# A nanobody against a Fusobacterium antitoxin

The starting design was a nanobody (VHH) that sat against the helices and loops of a Fusobacterium antitoxin, using all three CDRs and part of its framework. Every structure and outcome here came from a model's prediction, not from an experiment.

Target sequence: MVLKFHYIKNKNNIFQSCEVNEKYKFISFYLHNPIDCKNFLKFTKKALEENLKKDISGEAVAAELDIEENKIIIYDIDTYFDGDEPDELLEIKKEDLIYILDRWIKFLEKPITDENYEEIFEMEDPVVKVLKDGKYVII

Starting design: QLQLVESGGGLVQAGGSMRLSCAASGTEKILIMGWHRQAPGKQRELVAKIRGEVLTYDDSVKGRFTISRDNTKNTVYLQMNSLKVEDTAVYYCAALGLGEFIDTYWGQGTQVTVSS

The predicted pose of the binder on its target:
Amino acid sequence: MVLKFHYIKNKNNIFQSCEVNEKYKFISFYLHNPIDCKNFLKFTKKALEENLKKDISGEAVAAELDIEENKIIIYDIDTYFDGDEPDELLEIKKEDLIYILDRWIKFLEKPITDENYEEIFEMEDPVVKVLKDGKYVII
Amino acid sequence: QLQLVESGGGLVQAGGSMRLSCAASGTEKILIMGWHRQAPGKQRELVAKIRGEVLTYDDSVKGRFTISRDNTKNTVYLQMNSLKVEDTAVYYCAALGLGEFIDTYWGQGTQVTVSS
């Protein structure tokens, strides 16, 4: 999985953006929380580090900590509200998401002095599963 | 924090109509609001929801049920028409609140009984 932290210019606004391989888009959706993004992400990072029983879901995607398997399961927030089995889910190691969150928070805290500044880095691929005929298939 | 207060419900004959109301009080913004139901011996299932301007219905209620929102009162309505015996369930109002965290809030539930 390749992640890019960079800036997008939209009219008179400059904002931080995370690009990722399309297959792993739920990671980008999780990082792009429009509500008090830094405080949410800092608290999520703490909750993961301490195995706290908190709902760490974002606005676009749900996120569930599996303590036994030491992983985070990420899927569509509408599916979470519906109580349905997700058609697509992403599984990432807890430590890998903590690292991404730490790095993303630091990027969000950087003063914007160079609009062309970017960070490109590689992580181990998360597992993406799709529901087919009542069974999850890795894709 | 959110509190959900449900009203409506009760006994109705098949082919009849009923309206459920759910008032949300509190300071959190609401991302999604809607209705689930649980029939005896079944799992809780989505009936209808609102997210922004998007309305979603379970296939079993499309064309018979209408969800609507009064944004000035933080209140969601479920208009249930052409009721069937299989609509008999406990109906739960639900909301996803956007505070510092996402939280799911549930009403107490209201019984809807459709008699033949």

Numbering runs sequentially along each chain, not by an antibody scheme. Binder residues I32, H36, L46, K49, A94 and L96 gathered around the target's helical F81. Binder K49 formed salt bridges with target D78 and D82, and binder R51 with D78. CDR3 also reached target I35, F43, S57 and G58.

Each step applied one or more replacements to the parent sequence, meaning the best design up to that point.

## CDR3 at the target's I35 loop and F81 helix

Step 1 compared L98R with the parent sequence, and the computed outcome was flat for binding. The CDR3 leucine had rested against target I35. Arginine hydrogen-bonded to that residue's backbone and formed a salt bridge with target E59. The cost of drawing charged groups out of water may have offset these gains, and the replacement was not kept.

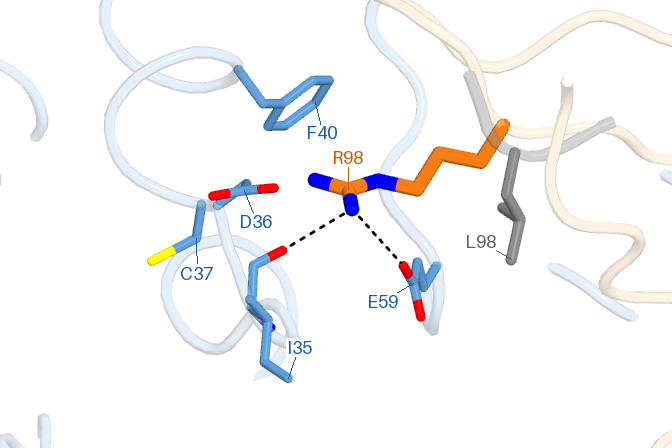
L98R near target I35, F40 and E59, with the old side chain in gray, the new one in orange and target residues in blue. These views use one predicted model apiece and draw its polar contacts as dashes; the description keeps to bonds found in a majority of the models.

Against the parent sequence, T104L in step 2 was predicted to tie on binding. This CDR3 threonine had only grazed target Y80, whereas leucine lay against F81. The added hydrophobic contact brought no clear benefit, so threonine stayed.

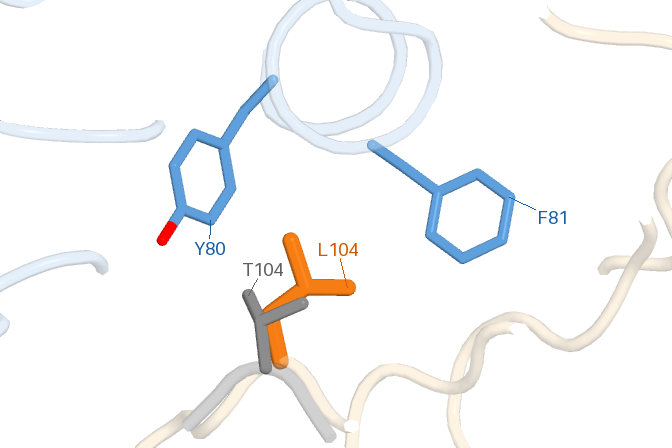
T104L beside target Y80 and F81.

For binding to the target, L96F in step 3 was modelled as strongly detrimental. The CDR3 leucine had fitted among target I77, Y80 and F81, but the variant could not be placed reliably. A rigid ring was probably too bulky for that space. Leucine was retained.

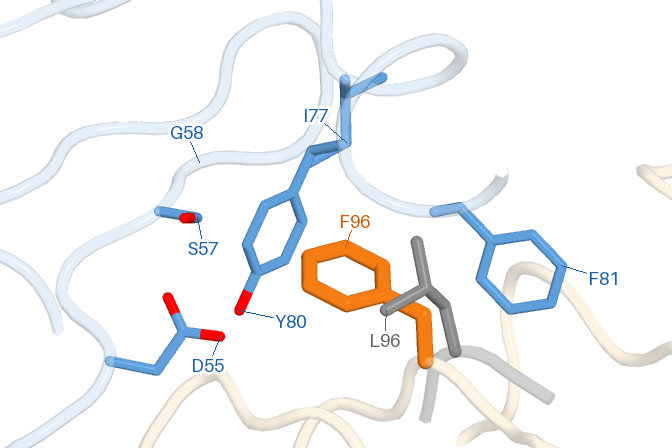
L96F among target I77, Y80 and F81.

## CDR1 at target F81 and CDR3 along the S57 loop

Step 4 tested M33V+I102T, with a sharply negative computed outcome for binding. In the parent sequence, M33 in CDR1 had scarcely reached target F81, while I102 in CDR3 lay on target S57 and G58. Both side chains became smaller, but no dependable complex emerged, and neither replacement could be singled out. The pair was dropped.

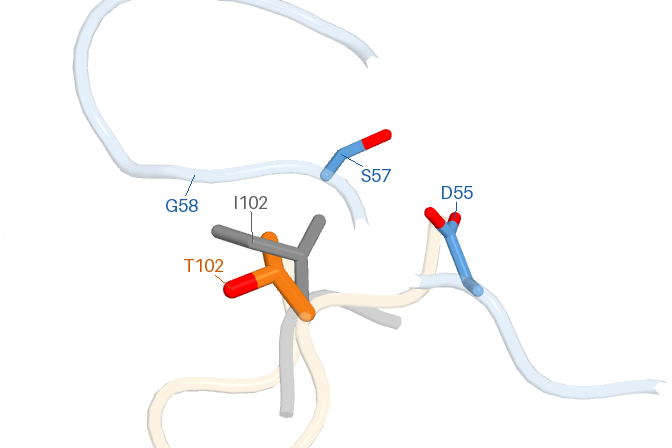
I102T overlaid on the parent's pose, with target D55, S57 and G58.

Against the parent sequence, I32V in step 5 was expected to lose on binding. The CDR1 isoleucine had touched both target D78 and F81. Valine, one carbon smaller, kept only F81, which suggested that the extra reach mattered. Isoleucine stayed.

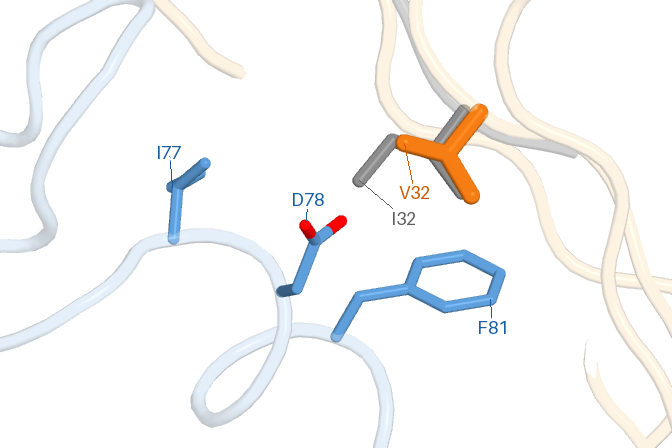
I32V facing target I77, D78 and F81.

In step 6, F101G+I102L was predicted to be highly detrimental to binding. Binder F101 had leaned on target F43, and binder I102 on target S57 and G58; the variant's position was uncertain. Glycine removed an aromatic ring and could have loosened CDR3, although the reshaped neighbour may also have contributed. Neither replacement was kept.

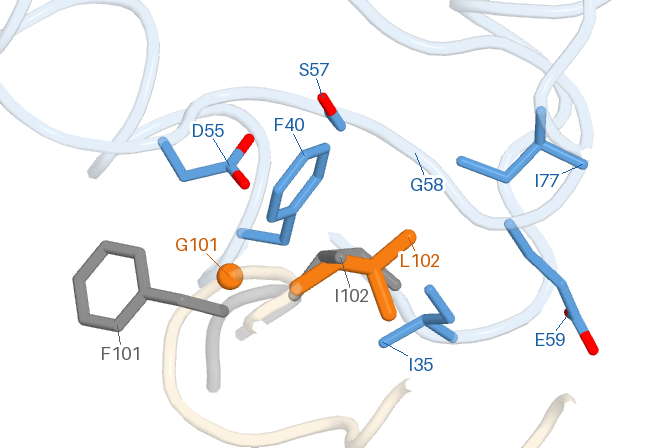
F101G+I102L with target F40, D55, S57 and G58.

Step 7 set L98R+I102T against the parent sequence, and the computed outcome was positive for binding. Where leucine had simply touched target I35, binder R98 hydrogen-bonded to target N33 and the I35 backbone, lay against F40 and formed a salt bridge with E59. Binder T102 exchanged isoleucine's packing on target S57 and G58 for contact with D55 and S57, including a backbone-to-backbone hydrogen bond with D55 and a bond to the S57 backbone. The unchanged binder F101 also gained target A47 and I56.

Since L98R alone had been flat, I102T appeared to make the difference, at least alongside arginine. A small polar side chain may have let CDR3 settle closer to the target loop's backbone. Both replacements entered the parent sequence.

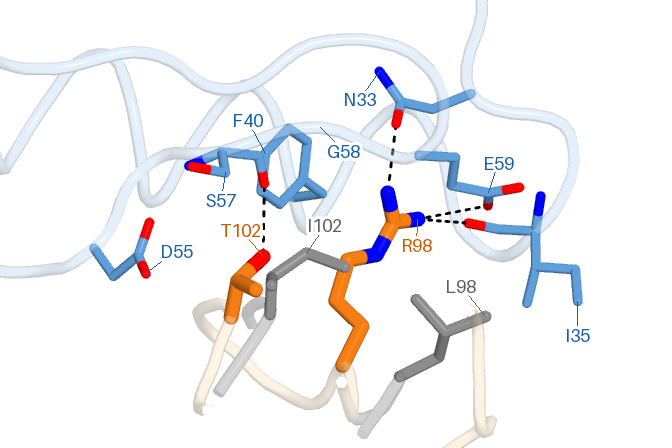
L98R+I102T with target N33, I35, F40, D55, S57 and E59.

## Around target F43, E59 and F81

Against the new parent sequence, K29N+I32E+E100W in step 8 lost heavily on predicted binding. In CDR1, K29 had contacted target I35, and I32 had contacted target I77 and F81. In CDR3, E100 had lain against target F43. The variant had no trustworthy placement. Putting glutamate against a hydrophobic patch near acidic target residues was one plausible cause, but the three effects were not separated. The set was discarded.

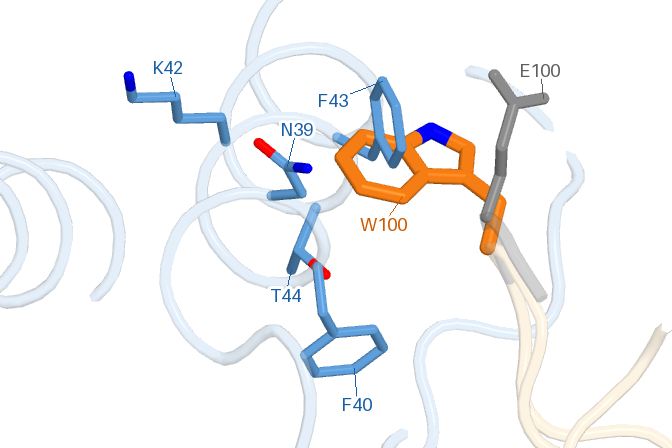
E100W overlaid on the parent's pose, near target F40, K42 and F43.

For binding to the target, I32N+G34W+K49N in step 9 was computed to be severely detrimental. Binder I32 had covered target I77 and F81, with binder G34 just brushing F81. K49 in CDR2 had touched that ring while pairing with target D78 and D82. No convincing complex was obtained. Lost hydrophobic surface, crowding by tryptophan and the missing positive charge could each have contributed. The parent sequence stood.

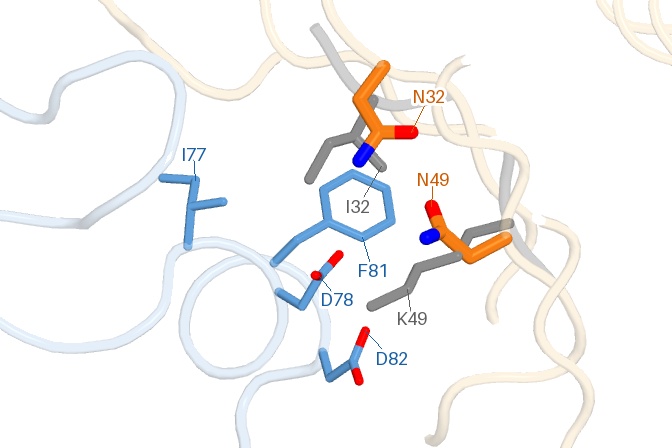
I32N+K49N overlaid on the parent's pose, with target I77, D78, F81 and D82.

Step 10 compared L31I with the parent sequence, and modelled binding came out flat. Both isomers rested against target E59 from CDR1, so the position of the side-chain branch seemed to matter little. The replacement was not adopted at this step.

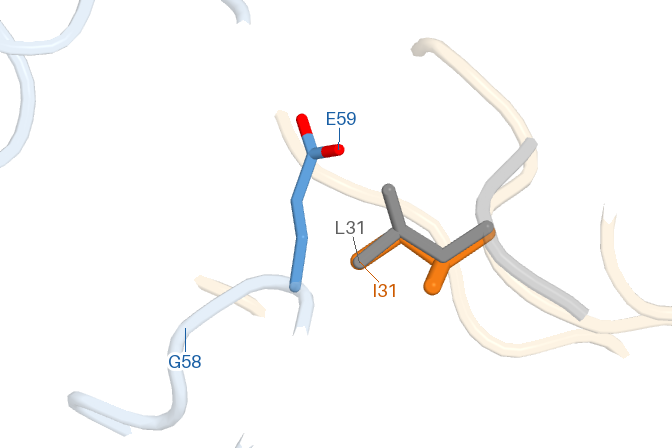
L31I beside target G58 and E59.

Against the parent sequence, A94F+F101D+T104M in step 11 was predicted to lose on binding by a wide margin. All three lay in CDR3. A94 had sat against target F81, T104 had skimmed target Y80, and F101 had spread across target F43, A47, K54, D55 and I56. The variant could not be positioned with confidence. Bulk at position 94 or a charge in place of the ring at 101 might have explained this, but neither was tested alone. The set was dropped.

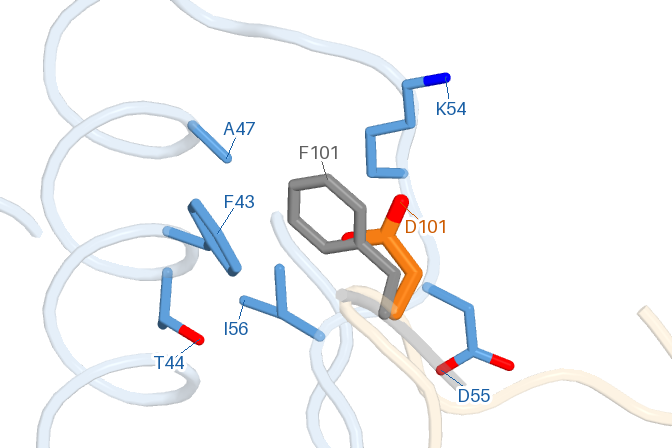
F101D overlaid on the parent's pose, among target F43, A47, K54, D55 and I56.

## CDR1 beside target I35 and E59

For binding to the target, K29F in step 12 was predicted to be beneficial. Both side chains contacted target I35 from CDR1, but an aromatic ring plausibly suited that hydrophobic partner better than a flexible, charged lysine. Binder R98 lost its hydrogen bond to target N33, which suggested that this bond was dispensable. K29F was carried forward.

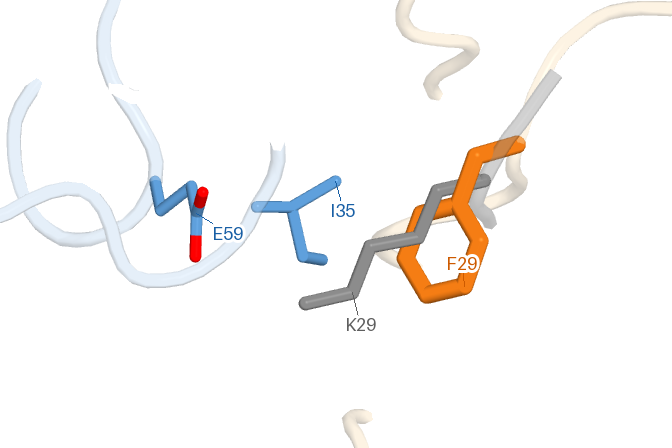
K29F with target I35 and E59.

Step 13 tested L31I+M33V+V54T, with a positive computed outcome for binding. In CDR1, position 31 still rested on target E59, and position 33 still hardly met target F81. Position 54 in CDR2 had no consistent target contact before or after. The contacts therefore did not explain the gain, and L31I alone had earlier been neutral. All three joined the parent sequence, which now held both M33V and I102T, so that pair's poor showing in step 4 apparently depended on the surrounding sequence.

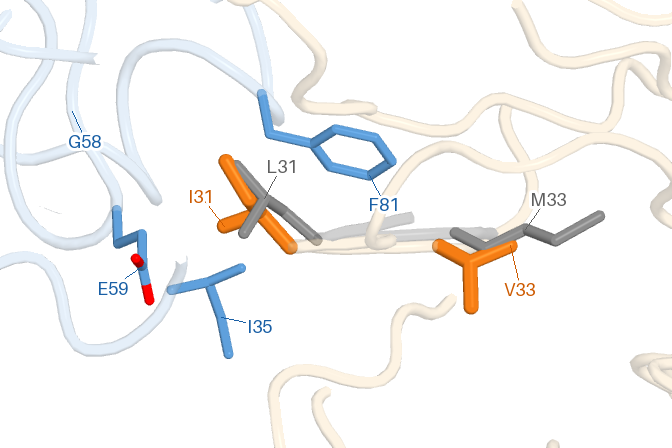
L31I+M33V with target I35, G58, E59 and F81.

## CDR2 and CDR3 around target E59

Against the parent sequence, R98H in step 14 was expected to lose badly on binding. Histidine preserved the hydrogen bond to the target's I35 backbone and the packing against I35 and F40. Shorter and mostly uncharged, it lost both the contact and the salt bridge with target E59. That pairing seemed important in this version of CDR3, even though leucine had matched arginine in the starting design. Arginine stayed.

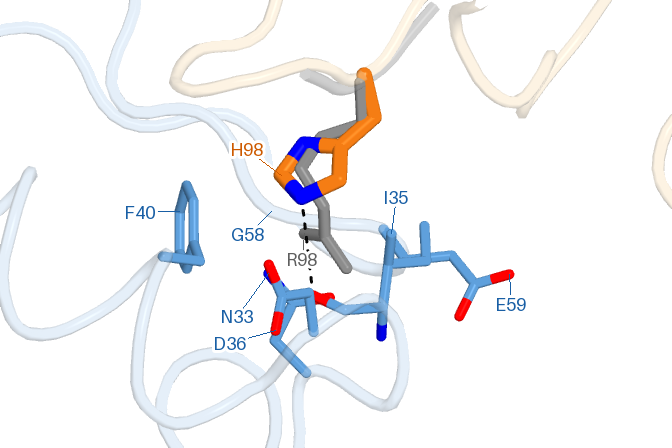
R98H among target N33, I35, F40 and E59.

In step 15, R51Y+R98G was modelled as very detrimental to binding. R51 in CDR2 had bonded to the target's E59 backbone and paired with D78, while binder R98 had paired with the E59 side chain. No reliable arrangement was found for the variant. Removing two positive charges from an acidic site was a likely cause, though their shares were unknown. Both arginines were retained.

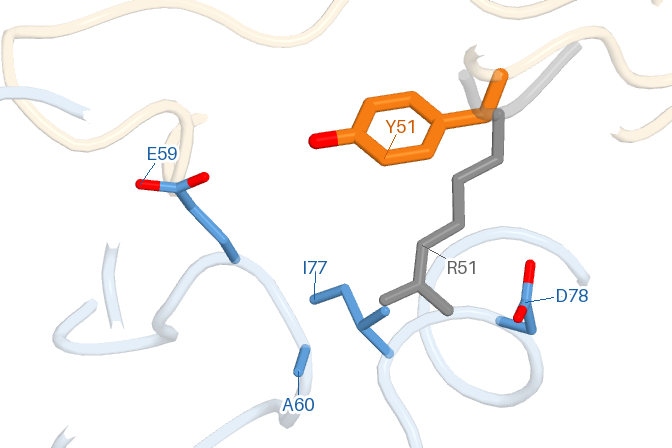
R51Y overlaid on the parent's pose, with target E59, A60, I77 and D78.

Step 16 compared R98Y+F101G+T102V with the parent sequence, and the computed outcome was strongly negative for binding. Binder Y98 touched target I35 and F40 and hydrogen-bonded to N33, but lacked the E59 salt bridge and the I35 backbone bond. Binder G101 only grazed target F40 and F43, where phenylalanine had engaged F43, A47, K54 and I56. Binder V102, shaped like threonine but without its hydroxyl, lay on target S57 and G58 and made neither of threonine's hydrogen bonds.

Elsewhere, binder I32 lost its packing with target I77, as did binder K49 with target D78. The losses were too widespread to assign to one replacement, and the set was discarded.

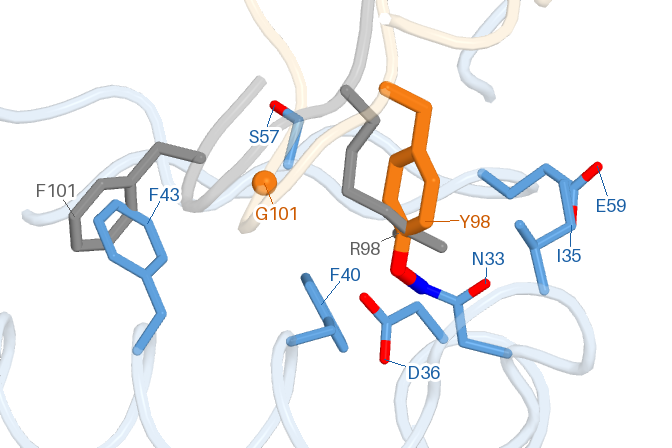
R98Y+F101G with target N33, I35, F40, F43 and E59.

## The whole interface

The best design came from step 13 and carried K29F+L31I+M33V+V54T+L98R+I102T. Its predicted binding was far better than the starting design's, and its interface was modelled with confidence.

Final design: QLQLVESGGGLVQAGGSMRLSCAASGTEFIIIVGWHRQAPGKQRELVAKIRGETLTYDDSVKGRFTISRDNTKNTVYLQMNSLKVEDTAVYYCAALGRGEFTDTYWGQGTQVTVSS

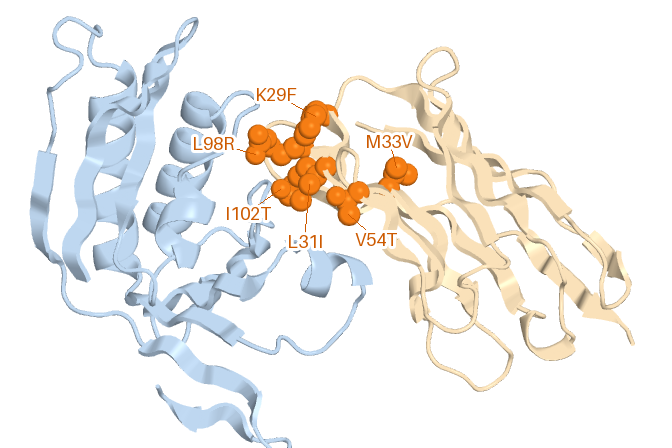
The final complex, with the target in pale blue, the binder in pale orange and the side chains that differ from the start as orange spheres.

The predictions favored a close fit around target F81, supplied by binder H36 and the aliphatic I32, L46, A94 and L96. They also favored long, positive side chains facing the target's acids: binder K49 at D78 and D82, R51 at D78, and R98 at E59. Aromatic rings suited binder position 29, against target I35, and position 101, against target F43, A47 and I56. Alongside R98, a small polar threonine at binder position 102 supported hydrogen bonds to the target's D55 and S57 backbone.

The clearest things to avoid in the binder were enlarging L96 to an aromatic ring, shortening I32 and exchanging R98 for histidine. On the weaker evidence of combined replacements, the predictions also disfavored removing the ring at 101, making position 32 polar, adding bulk at 34 or 94, and stripping the positive charge from 49 or 51.